Mutations in an antibody Fv against ribosomal-protein-alanine N-acetyltransferase

The target is ribosomal-protein-alanine N-acetyltransferase from Roseobacteraceae.

Target sequence: MTADQMAHIHAAAFVQERGWTADEFTQLLGQKFVHPFTTEGGFALTRTLAGESELLTLAVSPLFQRHGIARSLLATWLAAVRSEADVAFLEVAADNHAAIALYQSAGFTRSGLRKAYYARNDATAVDAVLMSHALTRG

Starting Fv, numbered sequentially along each chain: VH: EVKLDETGGGLVQPGRPMKLSCVASGFSLFFDDLNWVRQSPEKGLEWVAQIHGQFGRAETYYSDSVKGRFTISRDDSKSSVYLQMNNLRAEDMGIYYCTSDRFHRLYWGQGTLVTVSA VL: DVVMTQTPLSLPVSLGDQASISCRSSQSVDDWDGDTYLHWYLQKPGQSPKLLIYKASNRYSGVPDRFSGSGSGTDFTLKISRVEAEDLGVYFCSQSRNYGYTFGGGTKLEIK

Computed backbone of the complex, before any changes:
């Protein structure tokens, strides 16, 4: 999957936010601790360092939704980092109920909040929900 | 290695400006909220300013003691955050740390010393 | 502003002793959902602060299990079950519930 393809999928998946550009994906993919997980129609970008792994974004093309791709990408990520990280983290908009439910089903629990973090077109900002998943304990 | 490296500190006279820079290596600052925190013997650790990451409102926040005098900014293409300090005062003296905020936890740079002296 | 008060300011110990450091906030650093925004940092001599404990009781990756944190609301404690030489330095508590993070005044852990 190319950076151009990632930018296209991301823009199609995240209509309420600024889509990330192909140049931004190229920059991220060049970083030592960033690891993509890809499949047809979707990808996850992750960052693993200092014993912690973070989901930077998870994007699935609308054409491939309801095929379990997001769940599969999460499972692949968590399996890959279980031996090198103690905890996995993510942030998600509080109004993204579908994503929160998906992450909960994958074993993530709420671990915090950033108030009024995401801008919205209606000028009412939305909180960011912080979620975590404990991994291997040695 | 993952590092935050502050530069631009030094001796400055009261009322003069100074600009601090912080460069991240080994990771992107694209997702991180970034702060300046300073440390002095008299006041200990003090938060100075914050700038949100790309997914926030991209807003800036300042402590009351620096509001109107200091400006935080970022350049994600250079993995950098800046602090423009205008009209420096003796109470601004100290070690200035750049920090990355990951899930409410601060990861600190090495610090750069700012000395304000006539 | 949330004022963070640490006690003691100085804690002289012998190696192998237990140590206990208190942090009190002027208002609750928990949110309405029960999450706690209280963290502990260690600043060793000549170094910048480093994270030890986040959200009152969670050890950061690589932190030895002789460090433990507890508390909620306004009262928090950091304990070291058996002090080692590498533990010497200044301990800071911090709150991150709102913008404008605030820090305790520090507790210097030092040899008697």
């Amino acid at each position: 999957m190319t950076a151009d393809q990632m930018a296209h999928i991301h823009a199609a998946a995240f209509v309420q936010e600024r889509g990330w550009t192909a140049d931004e994906f190229t920059q991220l993919l060049g970083q030592k601790f960033v690891h993509p997980f890809t499949t047809e129609g979707g990808f996850a970008l992750t960052r693993t360092l200092a014993g912690e792994s973070e989901l930077l974004t998870l994007a699935v093309s609308p054409l491939f939704q309801r095929h379990g791709i997001a769940r599969s990408l999460l499972a692949t990520w968590l399996a890959a980092v279980r031996s090198e990280a103690d905890v996995a983290f993510l942030e998600v908009a509080a109004d993204n109920h579908a994503a929160i439910a998906l992450y909960q089903s994958a074993g993530f629990t709420r671990s915090g909040l950033r108030k009024a973090y995401y801008a919205r077109n209606d000028a009412t900002a939305v909180d960011a929900v912080l979620m975590s998943h404990a991994l291997t304990r040695g | 290695e993952v590092k935050l490296d502050e530069t631009g500190g030094g001796l400055v006279q009261p009322g003069r400006p100074m600009k601090l820079s912080c460069v991240a290596s080994g990771f992107s600052l694209f997702f991180d909220d970034l702060n300046w925190v300073r440390q002095s013997p008299e006041k200990g650790l003090e938060w100075v300013a914050q700038i949100h990451g790309q997914f926030g409102r991209a807003e800036t926040y300042y402590s009351d003691s620096v509001k109107g005098r200091f400006t935080i900014s970022r350049d994600d293409s250079k993995s950098s955050v800046y602090l423009q300090m205008n009209n420096l005062r003796a109470e601004d003296m100290g070690i200035y740390y750049c920090t990355s905020d990951r899930f409410h936890r601060l990861y600190w740079g090495q610090g750069t010393l700012v000395t304000v002296s006539a | 502003d949330v004022v963070m008060t640490q006690t003691p300011l100085s804690l002289p110990v012998s190696l192998g002793d237990q140590a206990s450091i208190s942090c009190r906030s002027s208002q609750s650093v928990d949110d309405w959902d029960g999450d706690t925004y209280l963290h502990w940092y260690l600043q060793k001599p000549g170094q910048s602060p480093k994270l030890l404990i986040y959200k009152a009781s969670n050890r950061y990756s690589g932190v030895p299990d002789r460090f433990s944190g507890s508390g909620s609301g306004t009262d928090f404690t950091l304990k070291i079950s058996r002090v080692e030489a590498e533990d010497l330095g200044v301990y800071f508590c911090s709150q991150s519930r709102n913008y404008g993070y605030t820090f305790g005044g520090g507790t210097k852990l030092e040899i008697k």

Every structure and every effect on binding described here comes from computation, not experiment.

1. Heavy F103N + R105I makes predicted binding much weaker than in the starting design, which remains the current lead. In CDR-H3, F103 lies against target E54, F89, L90, E91 and L130, while R105 forms a salt bridge with target E52 and touches F89. Losing a ring and a charge together may undermine this loop, but the mutant has no reliable pose to examine.

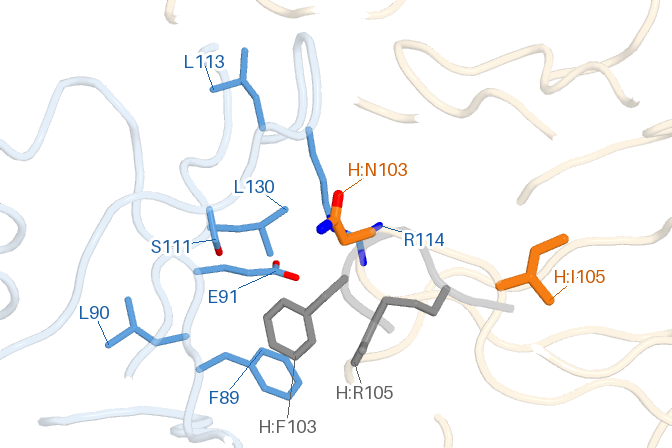
Heavy F103N + R105I near target F89, E91 and L130, with old side chains gray, new ones orange and target residues blue. These views use one predicted model apiece and draw its polar contacts as dashes; a bond that most other predictions lack is treated as absent in the text.

2. With heavy D32E, predicted binding is far weaker, and the mutation is dropped. This CDR-H1 aspartate pairs with target R47 while sitting close to the like-charged E54. Glutamate keeps the charge but adds length, which may fit poorly between them, although the modelled pose is too uncertain to tell.

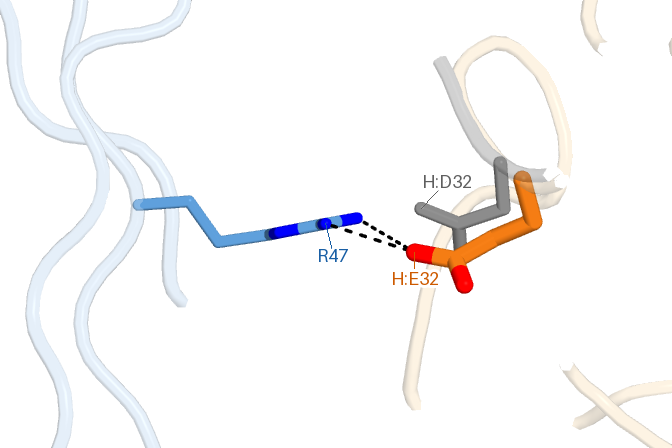
Heavy D32E beside target R47.

3. Heavy D33Y + D101E gives weaker predicted binding and is set aside. Both aspartates, in CDR-H1 and CDR-H3 respectively, form salt bridges with target R114, and D33 also hydrogen-bonds to target Y117. Y33 merely rests against those residues, E101 bonds to R114 through backbone, and the pose shifts. The lost charge pairing is a likely cause.

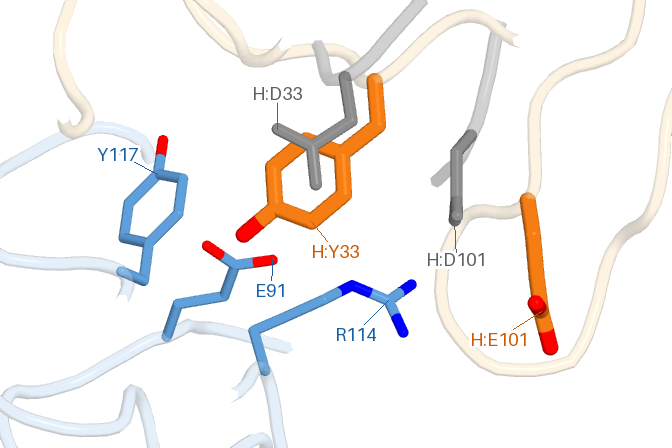
Heavy D33Y + D101E with target E91, R114 and Y117.

4. Light D35F strengthens predicted binding, and this design becomes the current lead. The CDR-L1 aspartate forms a salt bridge with target R110 and touches S111, whereas phenylalanine lies along R110, S111 and G112. A ring seems to cover this strand better than a small charged group. Nearby, light D31 gains a salt bridge with target K115, though heavy R102 and Y107 lose their bonds to target E52.

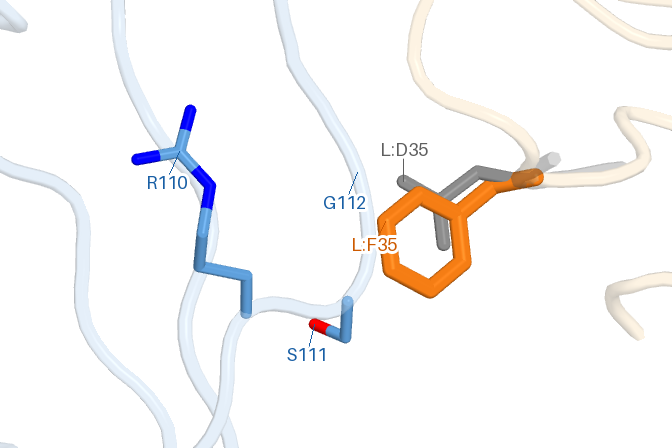
Light D35F against target R110, S111 and G112.

5. Predicted binding is essentially unchanged by heavy S28T, so the current lead keeps serine. In CDR-H1, threonine preserves the backbone hydrogen bond to target R47, loses the one to Q31 and adds contact with L28. The extra methyl group appears to be tolerated without net benefit.

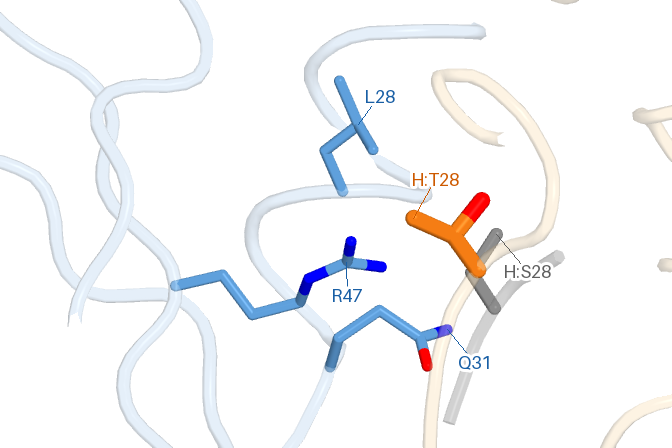
Heavy S28T with target L28, Q31 and R47.

6. Heavy R102P weakens predicted binding and is not kept. This CDR-H3 arginine pairs with target E54, despite the nearby positive R47, while proline makes no lasting contact. Heavy R105 picks up the E54 salt bridge, but heavy F103 loses contact with target E54 and F89, suggesting that proline also disturbs the loop.

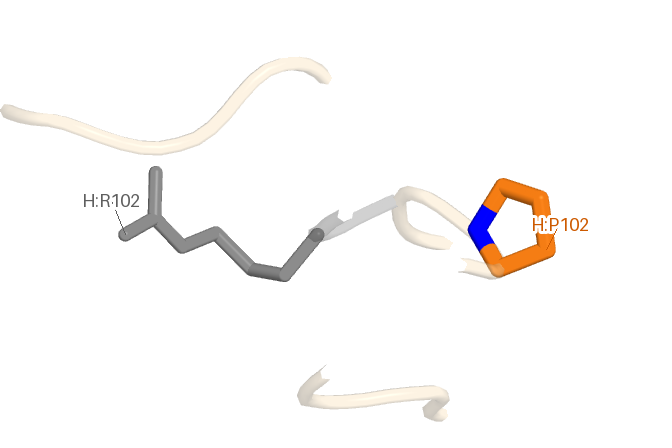
Heavy R102P, with the old binder laid onto the new pose and no target residue close enough to draw.

7. For heavy F55K + F103H, predicted binding is stronger, and both mutations enter the current lead. In CDR-H2, lysine keeps the contact with target W20 and gives up that with Y117, adding a hydrogen bond to the target L56 backbone. In CDR-H3, histidine leaves target E54 but still lies against F89, L90, E91 and L130, and now hydrogen-bonds to E91. Each supplies a donor that phenylalanine lacks, so either could explain the gain.

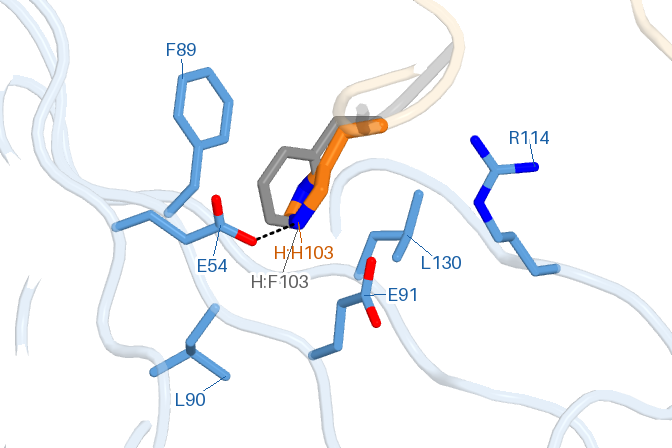
Heavy F103H among target E54, F89, E91 and L130.

8. Light W32S + F35N results in weaker predicted binding, leaving the current lead in place. Serine loses the tryptophan's contact with target L113, and asparagine reaches only S111 where phenylalanine spans R110 to G112. Removing both CDR-L1 rings probably leaves too much of this strand uncovered.

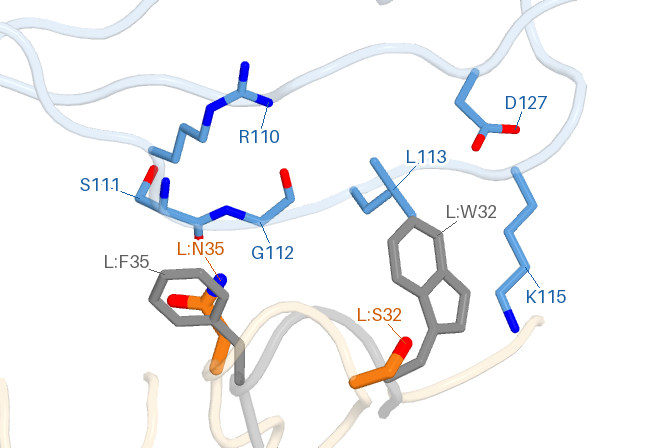
Light W32S + F35N along target R110, S111, G112 and L113.

9. Heavy F31N + R105K yields stronger predicted binding and becomes the current lead. In CDR-H1, F31 rests on target W20, L28 and L56; asparagine keeps only L56 of these but hydrogen-bonds to its backbone and to target E54. K105 retains the salt bridge with target E52 while losing contact with F89. The new hydrogen bonds plausibly outweigh the lost packing, although neither mutation is tested alone.

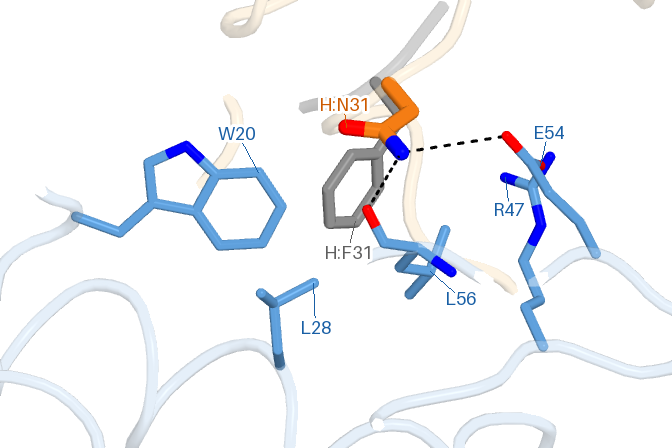
Heavy F31N with target W20, L28, E54 and L56.

10. Predicted binding is much weaker with heavy N31F + D32T, and both are discarded. Phenylalanine returns to target W20, L28 and L56 at the expense of the asparagine's hydrogen bonds. Threonine loses the salt bridge with target R47 and finds no stable partner. Together with design 2, this suggests that heavy position 32 needs both the charge and the length of aspartate, though the reversion may share the cost.

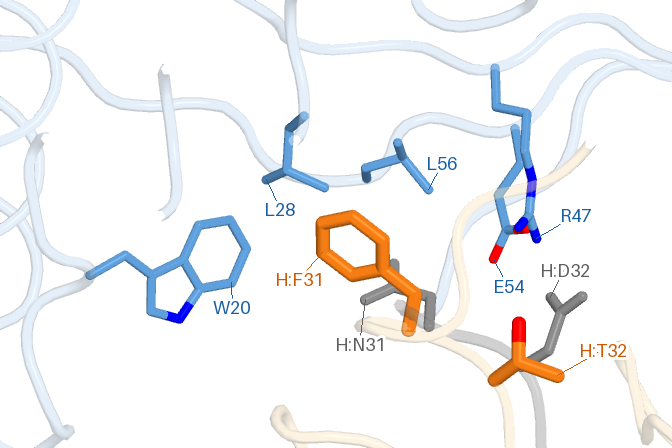
Heavy N31F + D32T near target W20, R47, E54 and L56.

11. Heavy H104F + light D33Y weakens predicted binding, so the current lead stands. In CDR-H3, H104 hydrogen-bonds to the target L113 backbone and touches R114; phenylalanine cannot make that bond and contacts L130 instead. In CDR-L1, D33 rests on target L113, whereas tyrosine only grazes R110. Either lost contact with L113 could matter.

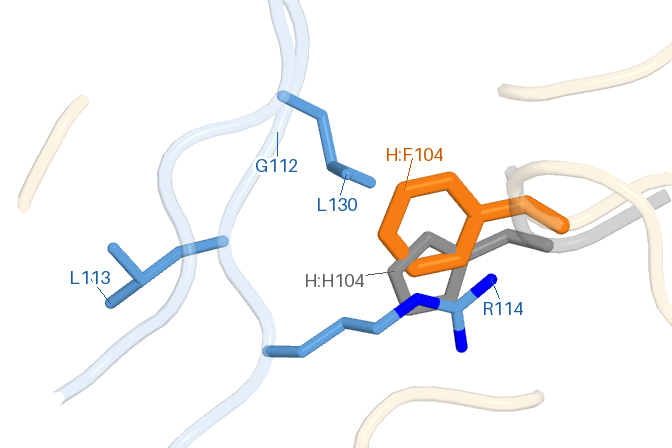
Heavy H104F near target G112, L113, R114 and L130.

12. Heavy D33R is rejected, as predicted binding is weaker. Arginine still touches target R114, but replaces the salt bridge with two neighbouring positive charges and loses the hydrogen bond to target Y117. As with tyrosine in design 3, the result points to a need for an acidic side chain here.

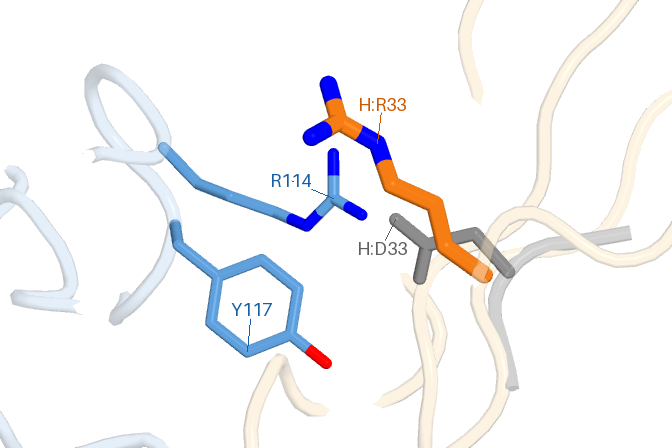
Heavy D33R beside target R114 and Y117.

13. Light D33Y alone also gives weaker predicted binding and is not adopted. Tyrosine touches target L113 as aspartate does, but light D31 loses its salt bridge with target K115 and light W32 loses contact with L113. The larger residue may unsettle its CDR-L1 neighbours, and it could account for the loss in design 11 without heavy H104F.

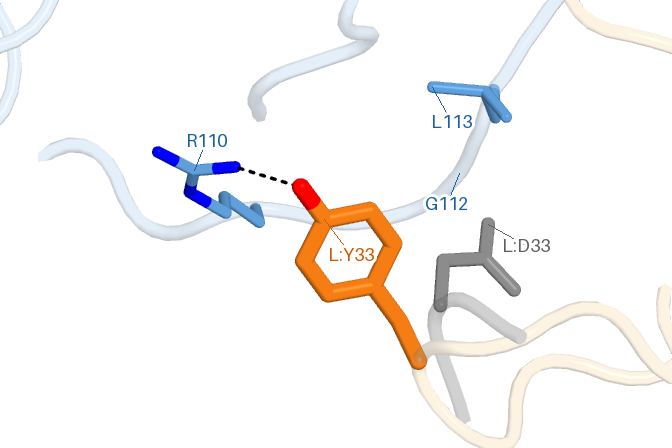
Light D33Y near target R110, G112 and L113.

14. With heavy G53L + light K55Q, predicted binding becomes far weaker, and neither is retained. In CDR-H2, glycine makes a backbone hydrogen bond to target Y117; leucine loses it and only brushes R18. Heavy Q54 and N31 also lose hydrogen bonds, to target R18 and L56 respectively. In CDR-L2, glutamine preserves the lysine's bond to the target S111 backbone, so bulk at the glycine position is the likelier, though unproven, cause.

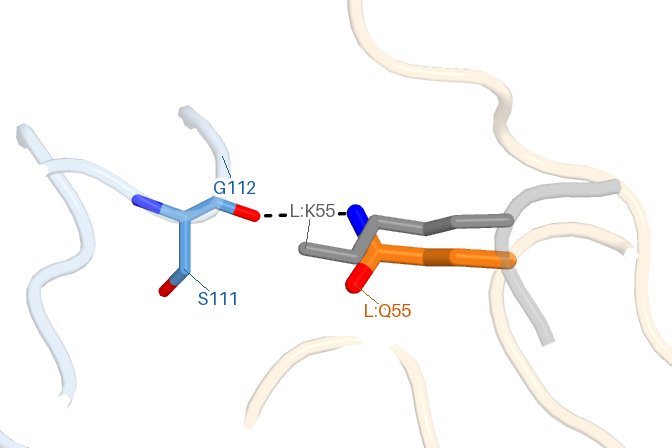
Light K55Q beside target S111 and G112.

15. Heavy H104F + light F35N makes predicted binding much weaker, and the current lead is unchanged. F104 now lies against target G112, L113, R114 and L130 but again lacks the hydrogen bond to the L113 backbone. N35 makes only glancing contact with target S111 and G112. Broad packing by heavy F104 apparently cannot make up for losing both that bond and the light-chain ring.

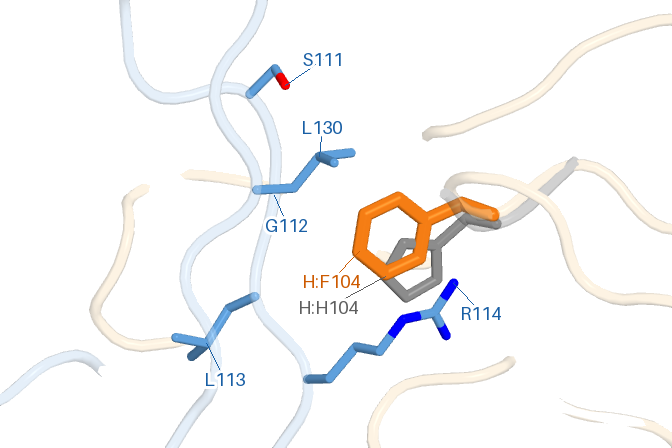
Heavy H104F among target G112, L113, R114 and L130.

The best overall is design 9, which carries heavy F31N + F55K + F103H + R105K and light D35F. Its modelled interface is confident, and its predicted binding is far stronger than that of the starting Fv.

Final sequence: VH: EVKLDETGGGLVQPGRPMKLSCVASGFSLFNDDLNWVRQSPEKGLEWVAQIHGQKGRAETYYSDSVKGRFTISRDDSKSSVYLQMNNLRAEDMGIYYCTSDRHHKLYWGQGTLVTVSA VL: DVVMTQTPLSLPVSLGDQASISCRSSQSVDDWDGFTYLHWYLQKPGQSPKLLIYKASNRYSGVPDRFSGSGSGTDFTLKISRVEAEDLGVYFCSQSRNYGYTFGGGTKLEIK

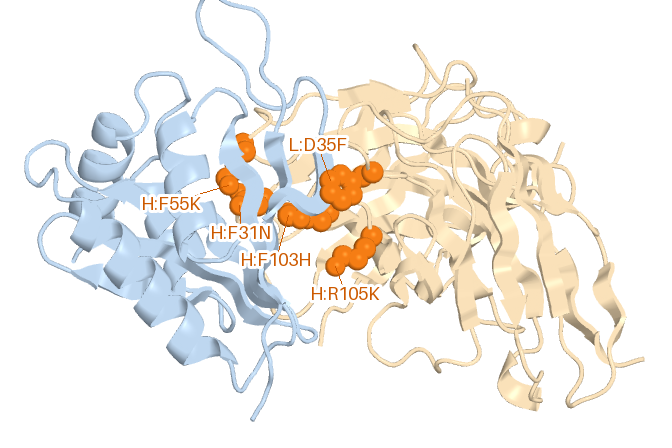
The final complex, with the target pale blue, the binder pale orange and side chains that differ from the start as orange spheres.

The predictions favor a binder that meets this target's charges with opposite ones: aspartate at heavy 32 for target R47, aspartates at heavy 33 and 101 for target R114, arginine at heavy 102 for target E54, and a basic residue at heavy 105 for target E52. The strand from target R110 to L113 is better served by aromatic cover from light F35 and W32, alongside the backbone hydrogen bond from heavy H104. Around target E54, L56 and E91, the favored designs combine packing with hydrogen bonding through heavy N31, K55 and H103, although each arrives in a paired change.

The same predictions argue against lengthening or neutralizing heavy D32, placing a positive charge against target R114, and introducing proline at heavy 102 or tyrosine at light 33. Less certainly, they also discourage adding bulk at heavy G53, stripping CDR-L1 of its rings, and removing the ring at heavy 103 together with the charge at heavy 105.